Recognition of a DUF736 domain-containing protein by a nanobody

The target was a DUF736 domain-containing protein from Hyphomicrobiales.

Target sequence: MTELSNFIRFNEDGTLSGNIASIAYDIDVAGEPYTSTNKDAPVYRIFAKSPRGRRVELGGIWKKKNQNGGDYLSLSVSTGHGRLNANLGRYPGQDDEDLMAVIPWD

Starting nanobody sequence: QLQLVESGGGLVQAGGSLRLSCTASGSMGPVGWFRQGPGKEREFVASISKSGSNTYYADSVKGRFTISRDNAKNTLYLQMNSLKSEDTAVYYCAALVGKSKMQLFDHWGKGTRVTVSS

Structure prediction before any mutation:
């Protein structure tokens, strides 16, 4: 079993699963598809379980355009230790289009 | 152009059951149910993989709702048990038709109304 961190996986049922981790936190997350007429709304809502098992919405994933006009996904979530803002890219060393790395902004 | 038609909505007393259907004009990839209650944003309810082997439920419906599909009939189902007043909504089926790296549901039905009375 490979223990991955800082990833998002696109599940076969259209939801997401993943993990965000740092020295201050290590949180398993789930993503549910979200649809809104608001063009600024996320395309996924991101949830996690609190230490006592409560479902908490942490933030979301947005579809964005880069400087060259290409599509990418960005993640923004509240970790309890500040807000994590990240891009989703291919996970290093994996040839799996459904597995994405969480790449924090600077 | 894929078309999705929901049916099975209606008025039901709290604690009751309903079964929703969604018939597609062609084959579908992953499919799911969403709902929009009065004055609320549309929310995810449940999804199922193309093969039917993987399912996911929002916490608010887990244990009460069951999603299933019949690929031979291009039909998606939602069995709703132990209905509550907060389940009152217009229910939409949605499908992902092609392979997309973004995995976004891109085809939607017109919805079917479910009203749960106390």
């Amino acid at each position: 079993m490979t223990e991955l961190s800082n990833f998002i996986r696109f599940n076969e049922d259209g939801t997401l699963s993943g993990n965000i981790a740092s020295i201050a936190y290590d949180i398993d997350v789930a993503g549910e598809p979200y649809t809104s007429t608001n063009k600024d709304a996320p395309v996924y809502r991101i949830f996690a379980k609190s230490p006592r098992g409560r479902r908490v919405e942490l933030g979301g994933i947005w579809k964005k355009k880069n400087q060259n006009g290409g599509d990418y996904l960005s993640l923004s979530v509240s970790t309890g230790h500040g807000r994590l803002n990240a891009n989703l890219g291919r996970y290093p060393g994996q040839d799996d289009e459904d597995l994405m790395a969480v790449i924090p902004w600077d | 152009q894929l078309q999705l038609v929901e049916s099975g909505g209606g008025l039901v007393q709290a604690g009751g059951s309903l079964r929703l259907s969604c018939t597609a004009s062609g084959s579908m990839g992953p499919v799911g149910w969403f709902r929009q209650g009065p004055g609320k944003e549309r929310e995810f309810v449940a999804s199922i993989s193309k093969s039917g082997s993987n399912t996911y439920y929002a916490d608010s419906v887990k244990g009460r709702f069951t999603i299933s599909r019949d690929n031979a009939k291009n039909t998606l189902y939602l069995q709703m048990n132990s209905l509550k007043s907060e389940d009152t909504a217009v229910y939409y089926c949605a499908a992902l038709v092609g392979k997309s790296k973004m995995q976004l549901f891109d085809h939607w039905g017109k919805g079917t109304r479910v009203t749960v009375s106390s």

All structures and binding outcomes described here were computed rather than measured.

(1) The substitution N54S shortened a binder asparagine that only grazed target Glu12 and Asp13. In silico, affinity was essentially unaltered, and the starting design was kept. Ser54 formed a hydrogen bond to target Asp13, which may have been worth little more than the bonds to water it replaced.

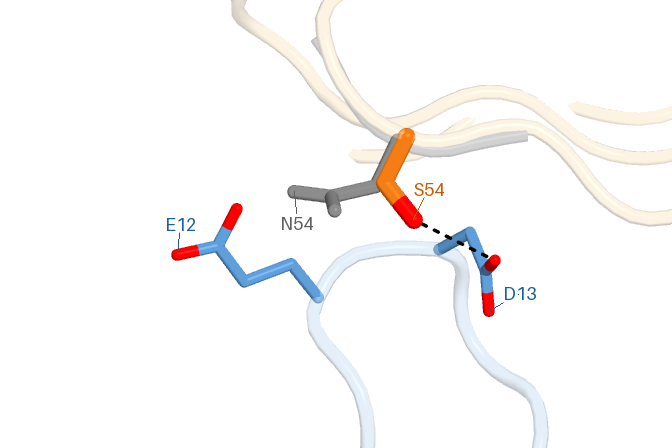
N54S beside target Glu12 and Asp13, with the old side chain in gray, the new one in orange and target residues in blue. In every panel, a dashed line is a polar contact in that particular model; the description keeps to bonds found in a majority of the models.

(2) Y56R replaced a binder tyrosine that lay against target Thr15 and Glu32 and hydrogen-bonded to the latter. In predicted binding, the mutant fell far short of the starting design. Arginine might have paired with the glutamate, but no reliable model of the complex emerged, so loss of the ring's packing was only a possible explanation.

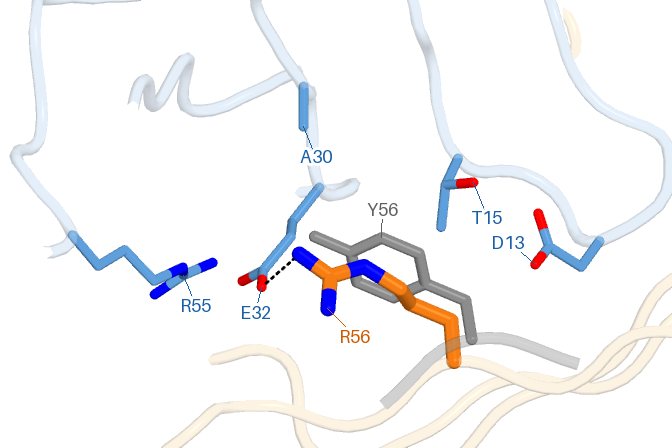
Y56R with target Asp13, Thr15, Ala30, Glu32 and Arg55.

(3) Y56S removed the same ring from target Thr15 and Glu32, leaving a hydroxyl on a much shorter side chain. Carrying it, the binder was predicted to be impaired relative to the starting design. Ser56 still touched target Thr15 and hydrogen-bonded to it and to Asp13, but no longer reached Glu32. The new bonds apparently could not replace the reach and surface of tyrosine, which was retained.

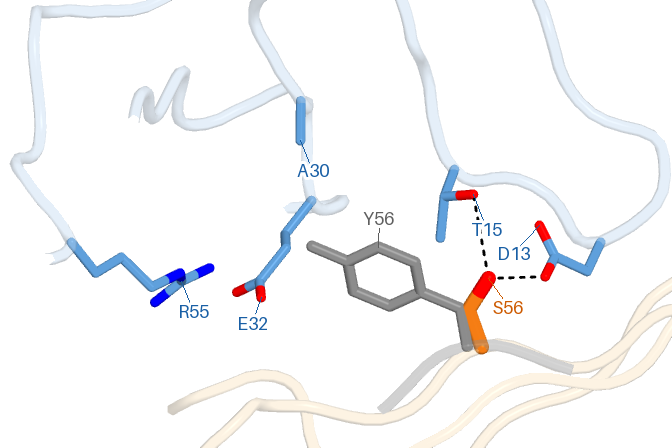
Y56S with target Asp13, Thr15, Ala30, Glu32 and Arg55.

(4) F105E put a carboxylate where the binder's phenyl ring had rested on target Pro33. The calculations suggested that this mutant bound far less strongly than the starting design. It could not be placed on the target with confidence. Aromatic rings stack well on proline, and glutamate probably forfeited that contact while bringing negative charge to an already acidic surface.

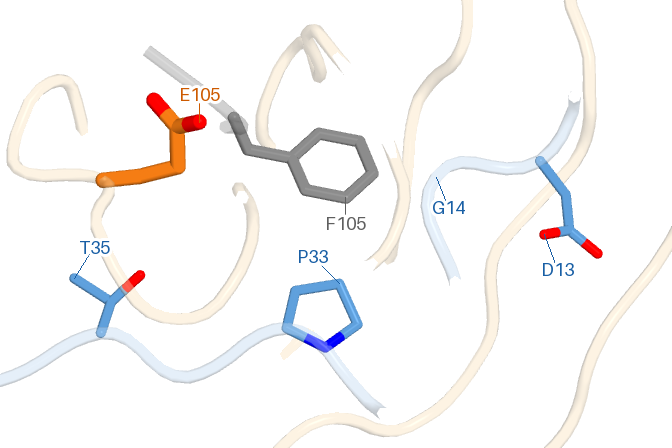
F105E laid onto the earlier design's pose, with target Asp13, Gly14, Pro33 and Thr35.

(5) S49H enlarged a binder serine that sat against target Glu12. With the starting design as the baseline, it lowered predicted affinity sharply and was discarded. The modelled arrangement was too uncertain to assign contacts, but an imidazole ring may have been too bulky to fit beside this target loop.

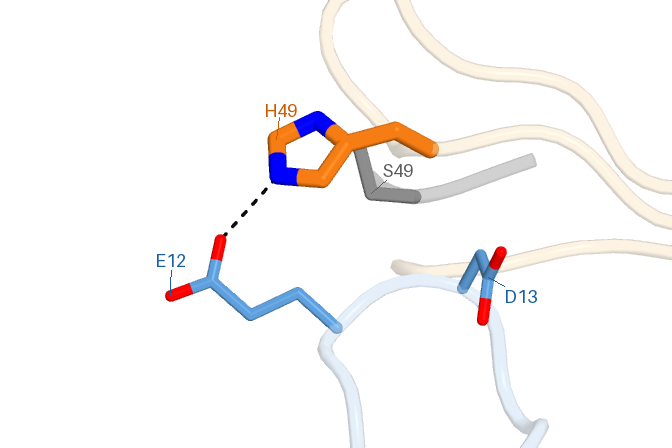
S49H with target Glu12 and Asp13.

(6) F105S exchanged the binder's ring on target Pro33 for a small, neutral side chain. Predicted engagement of the target waned, and the starting design stayed in place. Ser105 found no lasting partner. Binder Ser47 and Leu104 lost their packing against target Asp13 and Tyr44, respectively, while binder Phe34 and Arg42 met target Thr35. Since both serine and glutamate fared worse here, the ring itself probably helped to seat the binder.

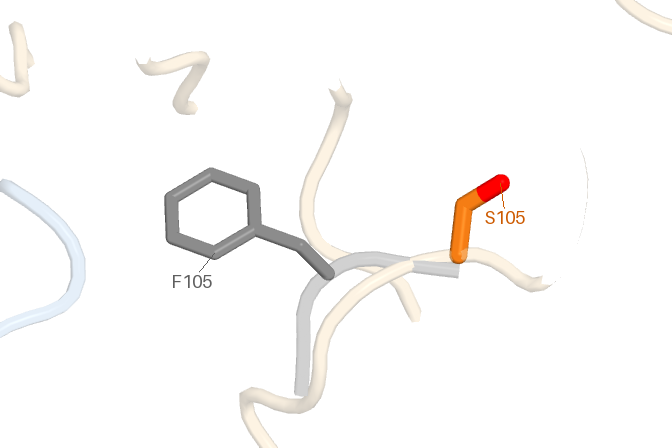
F105S, with the old binder laid onto the new pose and no target residue near enough to draw.

(7) P30A replaced a binder proline that touched target Asp13. In silico, affinity rose above that of the starting design, and this mutant became the best design so far. Ala30 kept the same contact. Elsewhere, binder Gln103 gained a hydrogen bond to target Asp98, and binder Asp59 lost its salt bridge to target Arg55. Releasing proline's backbone constraint may have let the binder settle better, although the local contacts did not explain the gain.

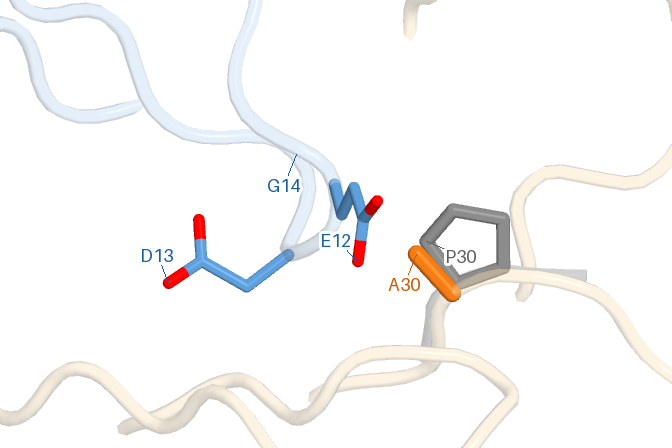
P30A with target Glu12, Asp13 and Gly14.

(8) L104Y, added to P30A, enlarged a binder leucine nestled against target Val43 and Tyr44. In computed binding, the mutant greatly underperformed the best design so far. Tyr104 kept target Val43 but left Tyr44 for Lys63, to which it hydrogen-bonded. The binder also gained contacts with target Tyr34 and Thr35 while losing packing at Asp13 and Arg55. The larger side chain seemed to have shifted the interface, and leucine was retained.

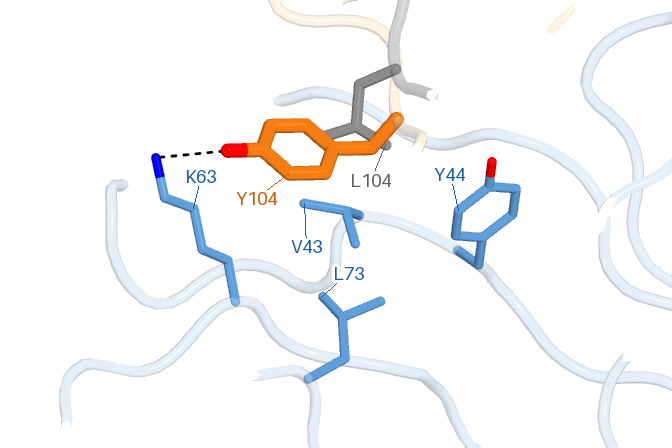
L104Y with target Val43, Tyr44, Lys63 and Leu73.

(9) M102F altered a binder methionine that lay across target Asp71, Tyr72 and Leu73, its backbone hydrogen-bonded to target Tyr44. With this substitution, the binder was predicted to improve on the best design so far, and P30A/M102F was carried forward. Phe102 preserved those contacts and also reached target Lys63, although binder Gln103 lost its bond to target Asp98. A broad, rigid ring probably covered this strand surface more fully than flexible methionine.

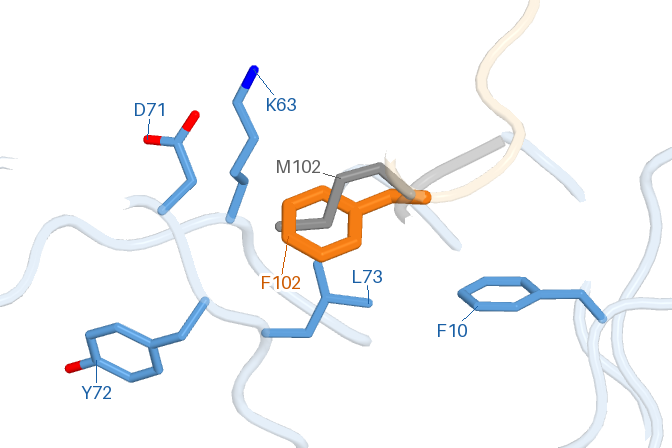
M102F with target Phe10, Lys63, Asp71, Tyr72 and Leu73.

(10) Q103P replaced a binder glutamine that leaned on target Phe10 and bonded through its backbone to target Tyr44. The mutant appeared in the models to bind about as strongly as the best design so far, and was not adopted. Pro103 kept both interactions, suggesting that neither required the side-chain amide. Neighbouring binder Phe102 lost its bond to target Tyr44 and its contact with Lys63, at no evident net cost.

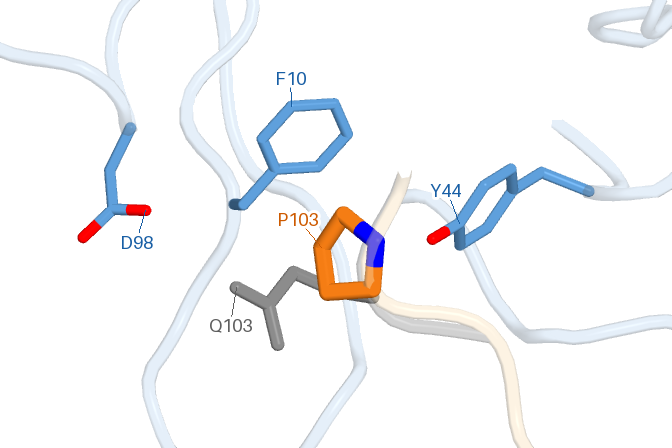
Q103P with target Phe10, Tyr44 and Asp98.

(11) S49K placed a long, cationic side chain where the binder's serine touched target Glu12. Against the best design so far, it reduced predicted affinity severely and was dropped. Lys49 nevertheless contacted target Glu12 and Asp13 and formed a salt bridge with Glu12. These contacts did not account for the loss, but the similar result with histidine pointed to limited room.

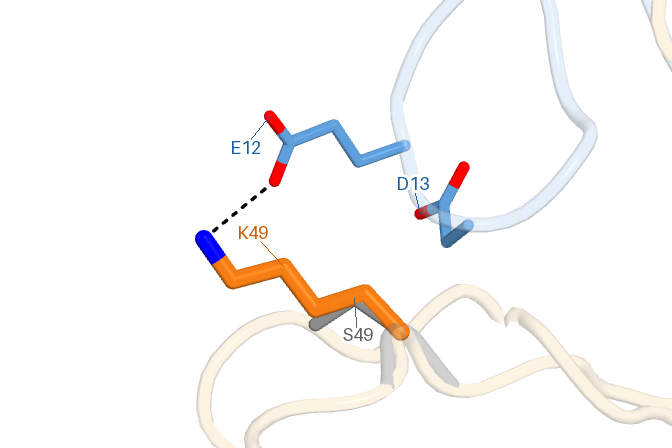
S49K with target Glu12 and Asp13.

(12) F102L removed the binder ring spanning target Lys63, Asp71, Tyr72 and Leu73. Modelled engagement weakened relative to the best design so far, so phenylalanine stayed. Leu102 lost the contact with target Tyr72 and the backbone bond to Tyr44, while binder Asp59 regained its salt bridge with target Arg55. Hydrophobicity alone seemed insufficient, as both methionine and phenylalanine had reached a residue that the shorter leucine missed.

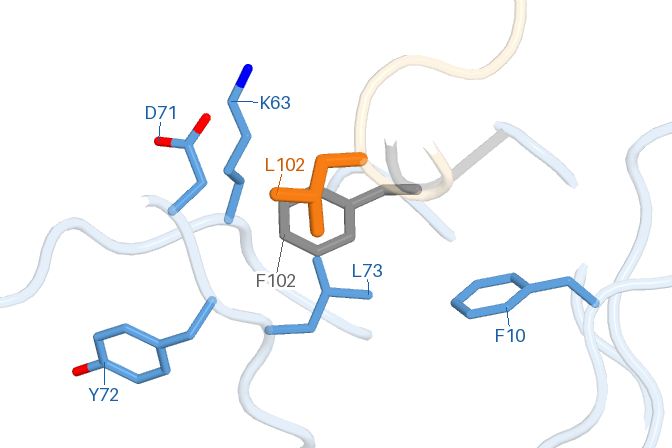
F102L with target Phe10, Lys63, Asp71, Tyr72 and Leu73.

(13) Q103R introduced a positive charge in place of the binder glutamine that contacted target Phe10 and Tyr44. In silico, affinity increased, making P30A/M102F/Q103R the best design so far. Arg103 kept both the packing and the backbone hydrogen bond, and added a salt bridge to target Asp98. The gain probably came from pairing charges without giving up an existing contact.

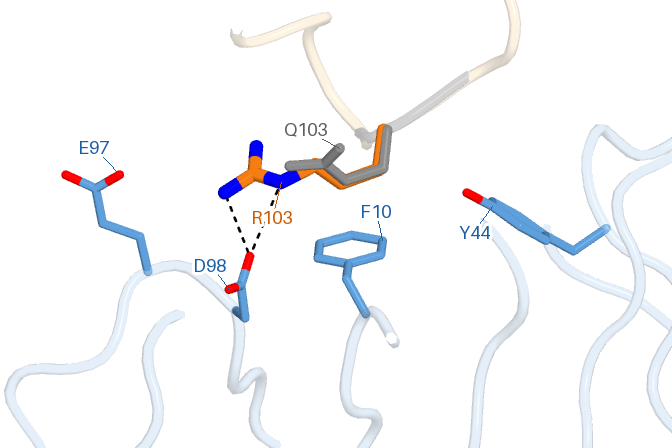
Q103R with target Phe10, Tyr44, Glu97 and Asp98.

(14) V97L lengthened a binder valine that had no persistent contact with the target. The mutant's predicted binding paralleled that of the best design so far, and valine was kept. Leu97 likewise found no stable partner, which presumably explained the lack of effect.

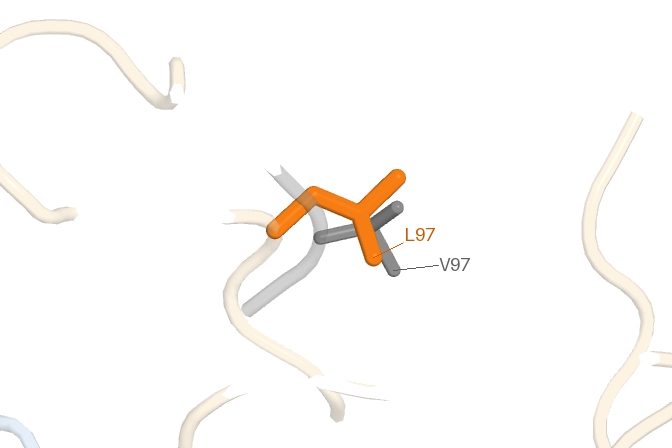
V97L, with no target residue near enough to draw.

(15) S49K was tried again, now on P30A/M102F/Q103R, where the binder's serine touched both target Glu12 and Asp13. Carrying the lysine, the binder was predicted to be greatly impaired relative to the best design so far, and serine remained. Lys49 again formed a salt bridge with target Glu12. In addition, binder Asp59 paired with target Arg55 and binder Phe102 reached target Phe10. The cost of crowding, or of stripping water from the charges, may have outweighed these additions.

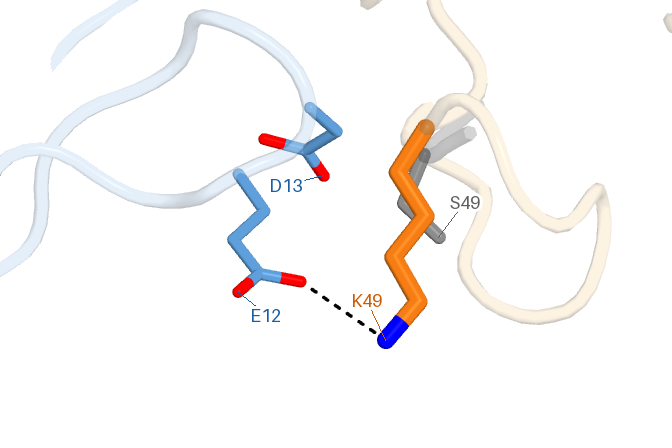
S49K in the P30A/M102F/Q103R background, with target Glu12 and Asp13.

(16) M28T replaced a binder methionine that made no sustained contact with the target. Predicted engagement persisted at about the level of the best design so far, and the substitution was not kept. Thr28 also lacked a steady contact, so its smaller size and greater polarity probably mattered little.

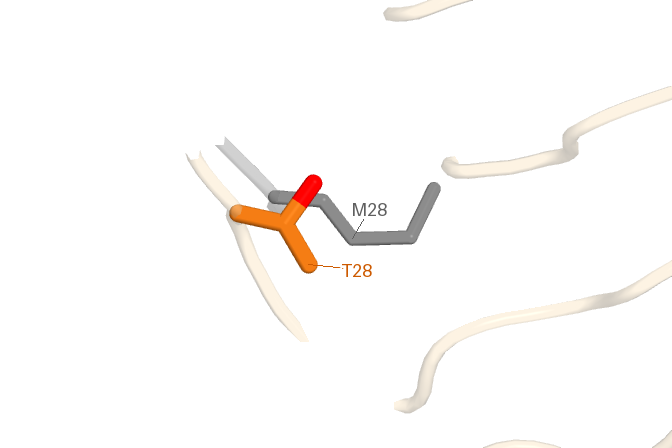
M28T, with no target residue near enough to draw.

(17) A30K extended the binder alanine that rested against target Asp13. Relative to the best design so far, it lowered predicted affinity and was set aside. Lys30 instead lay against target Glu12 and hydrogen-bonded to the backbone of target Asn11. Binder Ser47 and Phe105 lost their packing against target Asp13 and Gly14, respectively, although binder Asp59 regained its salt bridge to target Arg55. The long side chain probably disturbed the close fit along this stretch of the target.

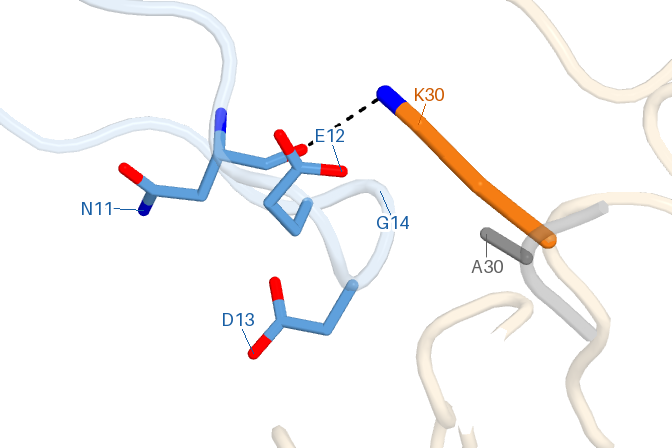
A30K with target Asn11, Glu12, Asp13 and Gly14.

The best design overall was P30A/M102F/Q103R. It was predicted to bind far better than the starting nanobody, and its interface was modelled with confidence.

Final sequence: QLQLVESGGGLVQAGGSLRLSCTASGSMGAVGWFRQGPGKEREFVASISKSGSNTYYADSVKGRFTISRDNAKNTLYLQMNSLKSEDTAVYYCAALVGKSKFRLFDHWGKGTRVTVSS

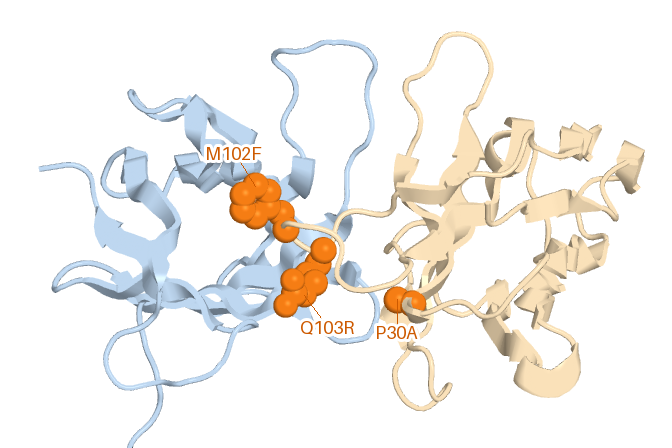
The whole final complex, with the target in pale blue, the binder in pale orange and the side chains changed by P30A/M102F/Q103R as orange spheres.

The predictions favored a binder whose residues 102 to 105 fitted the target closely. Position 102 did best with phenylalanine, spread over target Lys63 and Asp71 to Leu73. Position 103 did best with arginine, which lay on target Phe10 and reached Asp98, and the backbone of both positions bonded to target Tyr44. Leucine was preferred to tyrosine at 104, against target Val43 and Tyr44. Aromatic rings were favored at binder Phe105, on target Gly14 and Pro33, and at binder Tyr56, on target Thr15 and Glu32. Beside the target's acidic Glu12 and Asp13, small residues did best: alanine at binder position 30 and serine at 49. Binder Phe34, Glu41, Phe44, Ser47, Asp59 and Trp108 completed the interface but were never varied.

The predictions disfavored removing the rings at binder positions 56, 102 and 105, and adding bulk at 30, 49 or 104, even when a lysine offered a complementary charge. The substitutions at 28, 54 and 97, on or beyond the margin of the interface, made little difference. A new hydrogen bond or salt bridge was by itself a poor guide to predicted affinity, and the added charge that helped was one that left the existing packing intact.